# Nanobody variants against transmembrane protein 256

Target sequence, from transmembrane protein 256: MARVTPPLPGPEWSARPSVAASGSQSEPPRWAGAVYKRRLAAGGWPVGGAMAGGVFTRVAGLSGALAVGLGAYGAHGFRRSDRDDYLKELFETANKYHFLHSLALLGVPLCRKPLLAGSLLTSGMVMFCGAFYYQAVTGDPVFTKAAPFGGTILIVGWAAMAL

Starting nanobody binder, numbered sequentially along the chain: EVQLVESGGGLVQPGGSLRLSCAASGFTLSYRYHIGWVRRAPGKGEELVARINPYYGTTYYADSVKGRFTISADISKNTAYLQMNSLRVEDTAVYYCARAELYLGIIRPFDIWGQGTLVTVSS

Co-folded model of the target and the binder:
């Protein structure tokens, strides 16, 4: 059971790193200023990552709301239409992946590389789900070839979350 | 000159089998069209028996024929088929092949009809 005893400062050591606003009476060594600036930058870098992750929380919220709305349309409008059963199933699959990856974006702020993971997941989701939504709504398979690229981007995005 | 031409009708005993063919000309079987079989028995209205999208392979069957009839399509031959097994006297009708457009994802009413082929099931 280790007690943590910080080094006792001398009466005025100022040579040790500290988080001080300013106003040290003695001029700190040059390395102390660099350490102080690095500690401020270190304290700031989680904020930079949190701000980037905050963007993906907003994207997740908007995308999730859209996924719920499209799911309601799918259940109450699309499913009851005179559409081919394949297109109905395709819409549901697209909606499921859309919602699941919207939820995944909520986890992005916790990653070491939130811009990378969030961008890949968002891009892949748009490409994959967008292609399937388009085919489901129109019956035209013109963008079907884009779905494998979107799926690959999603796989890479999930892997990026683990880095 | 978009046409559908049916063949394969005839006389068969109850429990027998027939295979109807529907050859398309003037258009290509694709995701844009459903092909259906509609029958009209004497003194009765029209009944949609089966429908297929040749590209997606999705099928519909009337409850009266489920498990006995199988619809299929061969895009390379531009032809749809109706395999009719375990035929009953009630299946006696003129069978029409028909085309429906898939427009903006919605299956439209049949717009092109064949001339029909007579199927008679009797002992």
């Amino acid at each position: 059971m280790a007690r943590v005893t910080p080094p006792l400062p001398g009466p005025e050591w100022s040579a040790r790193p500290s988080v001080a606003a300013s106003g040290s009476q003695s001029e700190p060594p040059r390395w102390a200023g660099a350490v102080y600036k690095r500690r401020l930058a270190a304290g700031g870098w989680p904020v930079g990552g949190a701000m980037a992750g905050g963007v993906f929380t907003r994207v997740a919220g908007l995308s999730g709301a859209l996924a719920v709305g499209l799911g309601a349309y799918g259940a109450h409008g699309f499913r009851r239409s005179d559409r081919d059963d394949y297109l109905k199933e395709l819409f549901e699959t697209a909606n499921k992946y859309h919602f699941l990856h919207s939820l995944a974006l909520l986890g992005v702020p916790l990653c070491r590389k939130p811009l990378l993971a969030g961008s890949l997941l968002t891009s892949g989701m748009v490409m994959f789900c967008g292609a399937f939504y388009y085919q489901a709504v129109t019956g035209d398979p013109v963008f079907t070839k884009a779905a494998p690229f979107g799926g690959t981007i999603l796989i890479v995005g999930w892997a990026a979350m683990a880095l | 000159e978009v046409q559908l031409v049916e063949s394969g009708g005839g006389l068969v005993q109850p429990g027998g089998s027939l295979r109807l063919s529907c050859a398309a000309s003037g258009f290509t079987l694709s995701y844009r069209y459903h092909i259906g079989w509609v029958r009209r028995a004497p003194g009765k209205g029209e009944e949609l028996v089966a429908r297929i999208n040749p590209y997606y392979g999705t099928t519909y069957y009337a409850d009266s024929v489920k498990g006995r009839f199988t619809i299929s399509a061969d895009i390379s031959k531009n032809t749809a088929y109706l395999q009719m097994n375990s035929l009953r006297v009630e299946d006696t009708a003129v069978y029409y092949c028909a085309r429906a457009e898939l427009y903006l994802g919605i299956i439209r009413p049949f717009d092109i009809w064949g001339q029909g082929t007579l199927v008679t099931v009797s002992s």

All structures and outcomes described here were predicted by a structural model and have not been verified by measurement.

## Round 1: G105V

The G105V variant was predicted to engage the target far less strongly than the starting design, which remained the template (the best design so far). In CDR3, binder G105 had made a backbone-to-backbone hydrogen bond with target T138. With valine there, the binder could not be placed reliably on the target. Glycine's lack of a side chain may have allowed a close approach or a backbone shape that larger residues could not match.

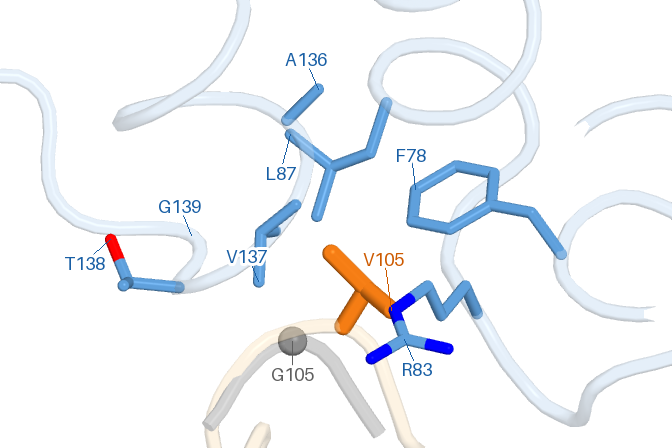
G105V laid onto the earlier pose near target V137, T138 and G139, with the old side chain gray, the new one orange and target residues blue. The close-ups each come from a single predicted structure, whose polar contacts are dashed; the discussion ignores those that don't recur across predictions.

## Round 2: Y31W

Applied to the template, Y31W favored binding in the model, and the variant became the new template. The binder's CDR1 tyrosine had rested against target loop residues G139, D140 and P141, and tryptophan kept the same partners. Glycine and proline offer surfaces on which an aromatic ring can lie, so the broader indole plausibly covered this patch better.

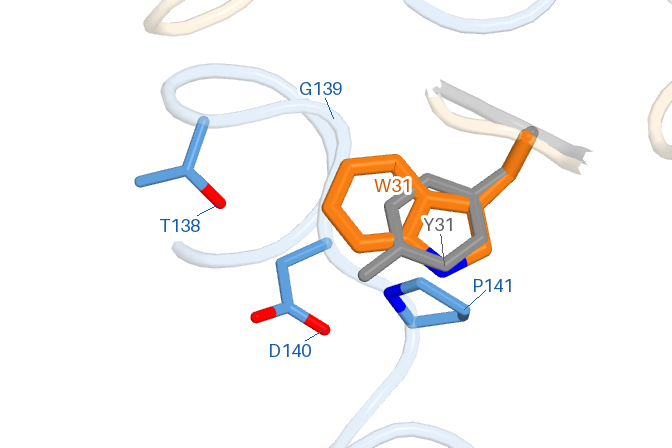
Y31W beside target T138, G139, D140 and P141.

## Round 3: T58K and L104Y

With T58K and L104Y, predicted binding went down, and neither change was kept. In CDR2, binder T58 had hydrogen-bonded to target D84 and lain against D84 and Y86. Lysine gave up that bond, contacting target D85 and Y86 and forming a salt bridge with E89. In CDR3, Y104 kept the backbone hydrogen bond that leucine had made to target R83. The new salt bridge may have been a poor trade for the D84 bond, although the two changes were not separated.

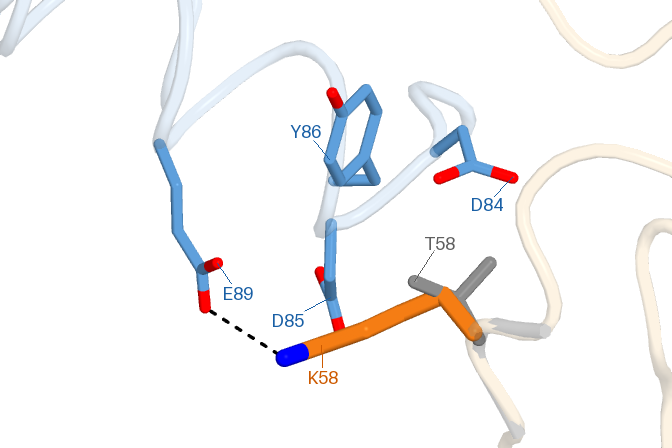
T58K beside target D84, D85, Y86 and E89.

## Round 4: I107E

The I107E variant was computed to bind far more weakly than the template and was set aside. Binder I107, in CDR3, had paired its backbone with that of target D82 while packing against D82 and R83. The variant gave no dependable complex to inspect. A likely explanation was that glutamate removed hydrophobic packing and brought a negative charge near target D82 and D84.

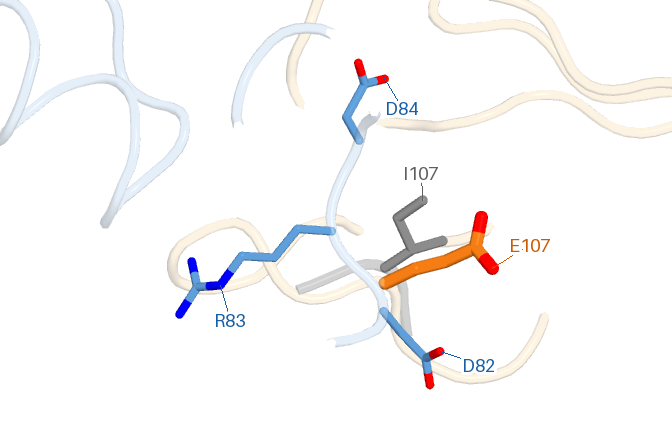
I107E laid onto the earlier pose, with target D82, R83 and D84.

## Round 5: T58A

Introduced into the template, T58A disfavored predicted binding and was not retained. Alanine lost threonine's hydrogen bond to target D84 and only grazed D84 and Y86. Binder I107 gained a contact with target D84, which evidently did not compensate. This single change suggested that the hydroxyl at position 58, its accompanying packing, or both contributed to the interface.

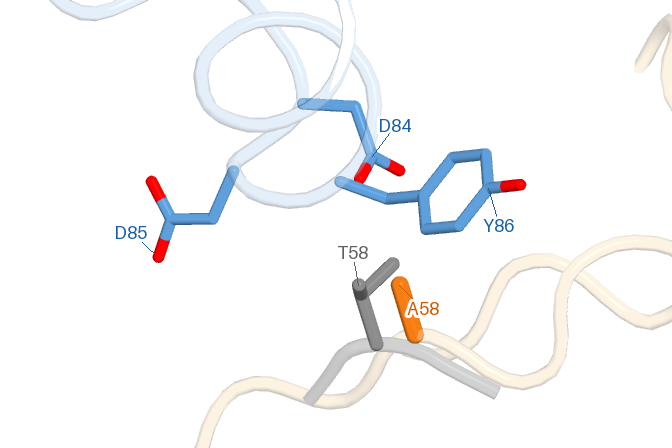
T58A beside target D84, D85 and Y86.

## Round 6: W31R and T58M

With W31R and T58M, modelled binding fell sharply, and the template stood. The binder's position on the target became uncertain. Arginine replaced the aromatic ring that had covered target G139, D140 and P141, while methionine lacked the hydroxyl that had bonded to target D84. Either loss could have contributed.

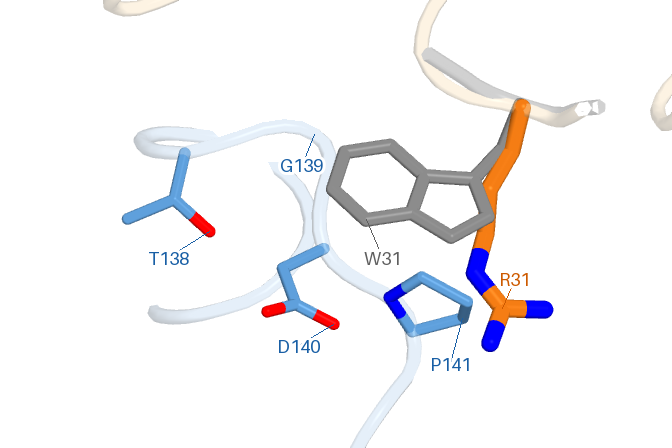
W31R laid onto the earlier pose, with target T138, G139, D140 and P141.

## Round 7: W31Y, L102A and I106K

The variant carrying W31Y, L102A and I106K was predicted to engage the target less strongly than the template and was dropped. Binder Y31 still covered target G139 to P141, but shortening CDR3 residue L102 removed its hydrophobic contact with target L87. Where I106 had touched target D82 and R83, lysine packed only against R83, bringing two positive charges together. Binder H34, in CDR1, also lost its hydrogen bond to target D84. Reversing the favorable change of round 2 probably added to these costs.

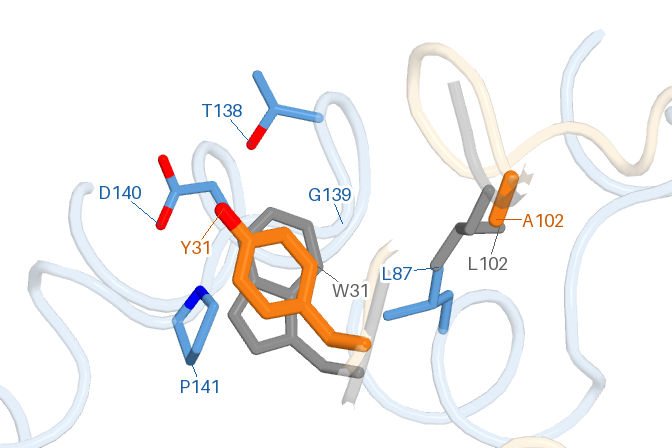
W31Y and L102A with target L87, G139, D140 and P141.

## Round 8: G105Q and I107T

Applied together, G105Q and I107T strongly disfavored binding in the model, leaving the template unchanged. No reliable bound arrangement emerged. Both binder positions had made backbone hydrogen bonds, G105 to target T138 and I107 to target D82. Glutamine added bulk where valine had already fared poorly, and threonine kept isoleucine's branching but was smaller and more polar. Their separate effects remained unknown.

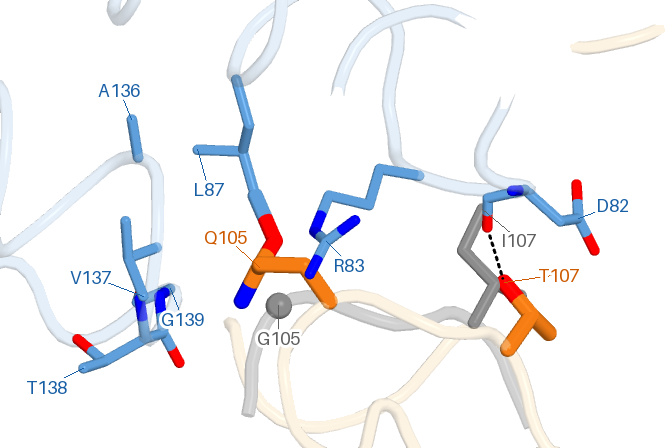
G105Q and I107T with target D82, R83, V137 and T138.

## Round 9: W31F, N53H and I106D

Predicted binding dropped steeply with W31F, N53H and I106D, and none was carried forward. The model could not settle on a placement for this variant. Phenylalanine offered a smaller ring to target G139 to P141, and histidine enlarged a CDR2 residue that had only brushed target D84. Aspartate replaced an isoleucine lying against target D82 and R83. Repulsion from D82 was one possible cause, but it was not isolated.

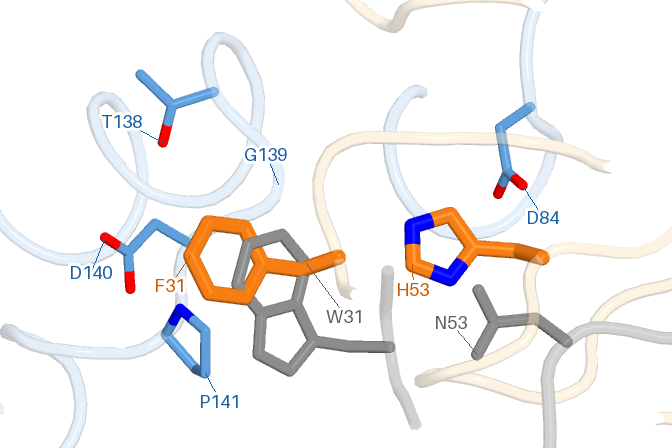
W31F and N53H with target D84, G139, D140 and P141.

## Round 10: W31Y, T58S and I106K

The variant with W31Y, T58S and I106K was predicted to engage the target more strongly than the template, and replaced it. Binder Y31 kept the contacts with target G139 to P141, and S58 preserved the hydrogen bond to target D84 and the contact with Y86. K106 lay against target D82 and R83, though close to the like charges of R80 and R83. Binder I107 gained packing against target D84.

Round 7 had shared W31Y and I106K, so the difference between the two rounds lay in keeping L102, introducing S58, or both. The contacts alone did not clearly explain the gain.

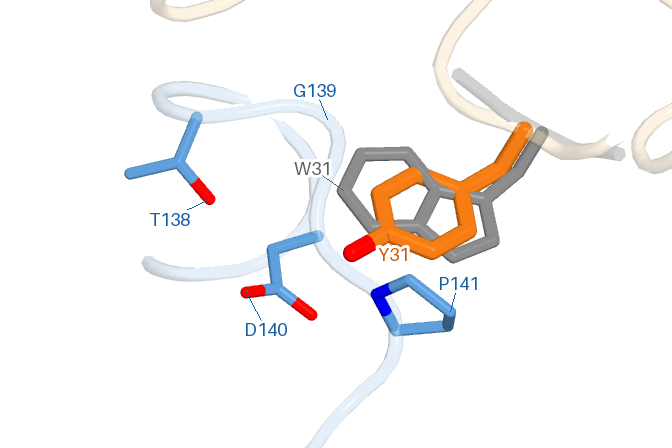
W31Y beside target T138, G139, D140 and P141.

## Round 11: H34Y, L104G and K106R

On the new template, H34Y, L104G and K106R together disfavored computed binding and were not adopted. Binder Y34 kept histidine's hydrogen bond and packing with target D84. G104 made a backbone hydrogen bond to target R83, where leucine had only lightly touched R83, V137 and T138. R106 formed a salt bridge with target D82 while staying near R83, and binder L102 gained a contact with target G139. These apparent gains did not account for the decline. Extra loop flexibility from glycine or the bulk of tyrosine may have carried a cost.

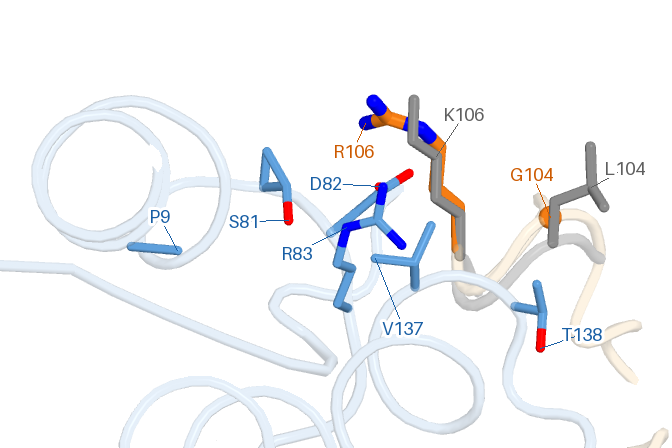
K106R and L104G with target D82, R83, V137 and T138, the old binder laid onto the new pose.

## Round 12: Y56H and G105K

With Y56H and G105K, expected binding went down by a large margin, and the template was retained. In CDR2, binder Y56 had packed against target Y86, L87, Q135 and G139, hydrogen-bonding to Q135 and the G139 backbone. Histidine kept only Y86 of these partners and bonded to target D84 instead.

Binder G105 had made backbone bonds with target V137 and T138. Lysine kept the first and reached target Y73, G77 and F78, with a hydrogen bond to Y73. Elsewhere, binder Y31 gained a hydrogen bond to target D140, and K106 was no longer near target R80. The new contacts apparently could not replace those lost.

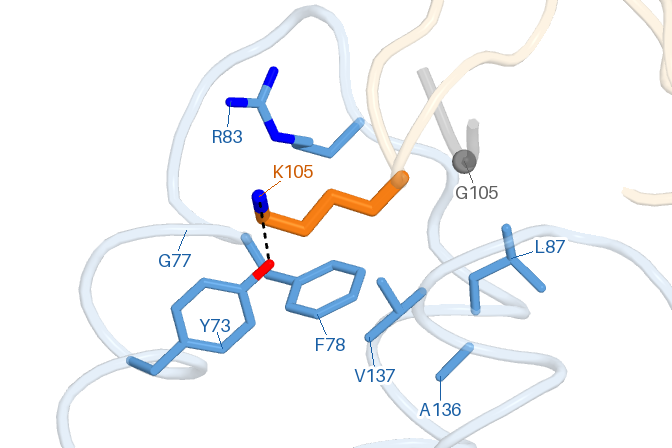
G105K with target Y73, G77, F78 and V137.

## Round 13: L29F and K106L

The variant with L29F and K106L bound less strongly than the template in the model and was set aside. Binder position 29, in CDR1, had no persistent target contact with either side chain. L106 avoided lysine's charge repulsion and still touched target R83, but it lost D82, and binder I107 lost its contact with target D84. The reduced packing offered a plausible explanation, although an indirect effect of F29 could not be excluded.

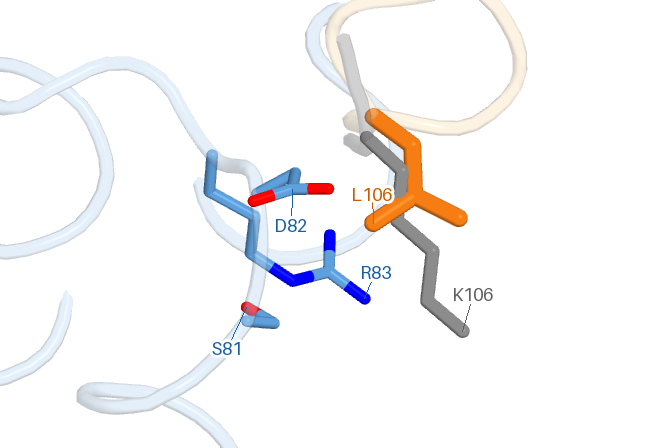
K106L beside target S81, D82 and R83.

## Round 14: K106A

Applied alone, K106A disfavored predicted binding, so the template kept its lysine. Alanine scarcely reached target D82 and R83, against which lysine had packed. Removing a positive charge near target R80 and R83 might have seemed helpful, but the long side chain's packing, and perhaps its attraction to D82, appeared to outweigh that repulsion.

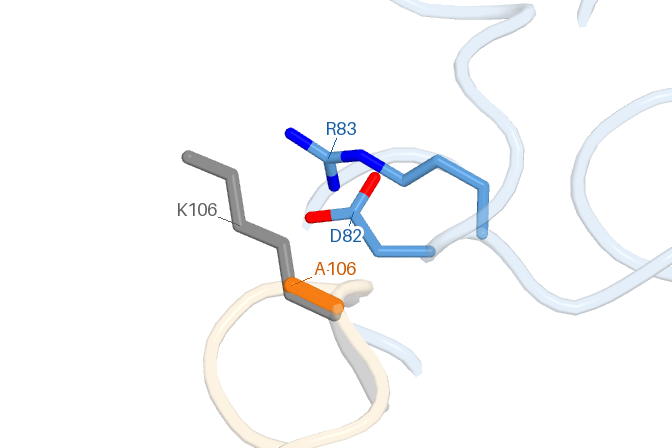
K106A beside target D82 and R83.

## Round 15: Y31W and K106R

With Y31W and K106R, predicted binding went up, and this variant became the template. Binder W31 again covered target G139, D140 and P141. R106 kept the packing against target D82 and R83 and added a salt bridge with D82, despite remaining near R80 and R83. Arginine's guanidinium group pairs well with a carboxylate, but its share of the gain was uncertain: Y31W had helped alone in round 2, whereas K106R had been part of an unfavorable set in round 11.

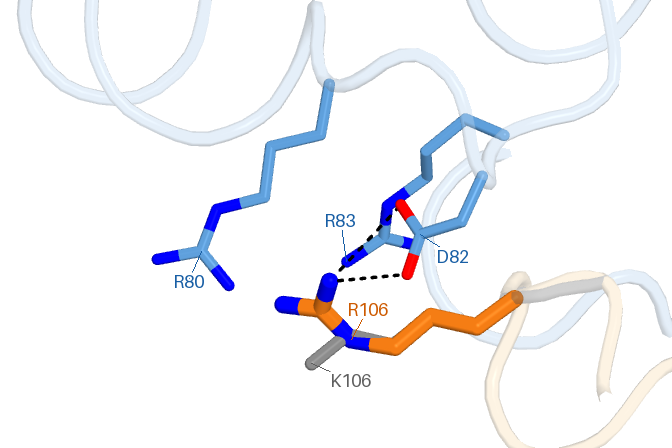
K106R beside target R80, D82 and R83.

## Round 16: Y56I, R106K and I107V

The variant with Y56I, R106K and I107V was predicted to engage the target far less strongly than the template and was not kept. It yielded no trustworthy bound structure. Isoleucine at binder position 56 lacked the ring and hydroxyl that had suited target Y86, L87, Q135 and G139. Lysine replaced the arginine that had bridged to target D82, and valine shortened the side chain lying along D82 to D84. Since an earlier template had tolerated K106, the other two changes seemed the likelier causes.

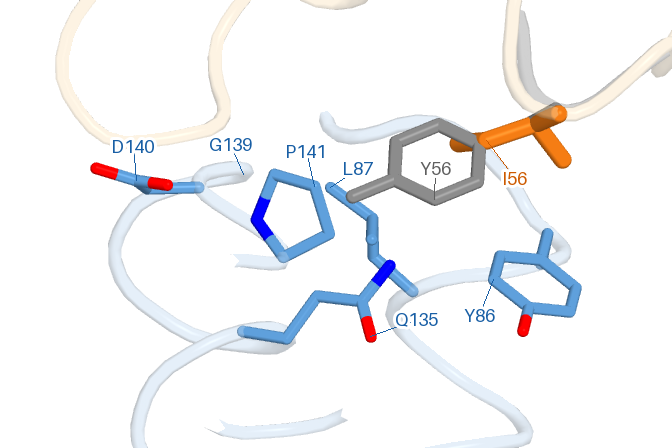
Y56I with target Y86, L87, Q135 and G139.

## The resulting design and what the target favored

The best design overall came from round 15: EVQLVESGGGLVQPGGSLRLSCAASGFTLSWRYHIGWVRRAPGKGEELVARINPYYGSTYYADSVKGRFTISADISKNTAYLQMNSLRVEDTAVYYCARAELYLGRIRPFDIWGQGTLVTVSS

It differed from the start by Y31W, T58S and I106R, ranked far better in predicted binding, and had a confidently modelled interface.

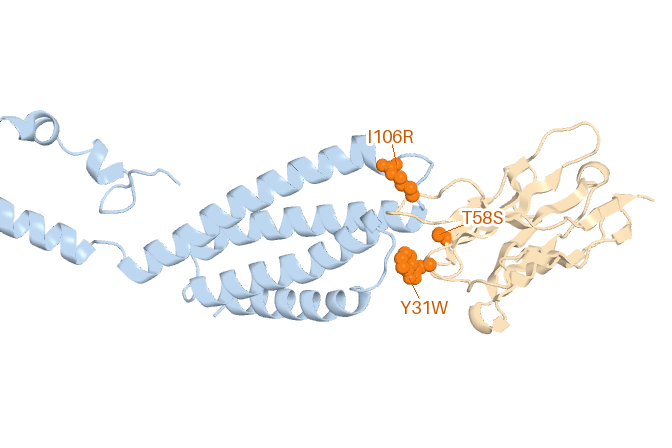
The whole final complex, with the target pale blue, the binder pale orange and the side chains changed by Y31W, T58S and I106R as orange spheres.

The predictions favored a binder that held two stretches of the target at once. Along target Q135 to P141, they favored aromatic side chains and close backbone contact. Tryptophan outperformed tyrosine at binder position 31, and glycine at 105 bonded to the backbone of target V137 and T138. Binder Y55 lay against target P141 but was never varied. Binder Y56 linked this stretch to the target helix at Y86 and L87, where L102 added hydrophobic contact. Both appeared worth keeping, though each was changed only in combination.

Along the charged target loop from R80 to D84, the predictions favored a small hydroxyl-bearing residue, serine or threonine, at binder position 58, joining H34 in hydrogen bonding to target D84. They also favored a long, positively charged side chain at 106 and isoleucine at 107, with backbone hydrogen bonds from binder L104 to target R83 and from I107 to target D82.

The clearest changes to avoid, on the computed evidence, were adding a side chain at binder position 105, placing an acid at 107, and trimming 58 or 106 to alanine. Combined changes also cautioned against a long side chain at 58, an acid at 106 and loss of the aromatic ring at 31. New salt bridges and hydrogen bonds did not reliably improve predicted binding, and the variants that advanced all preserved the core contacts on both stretches of the target.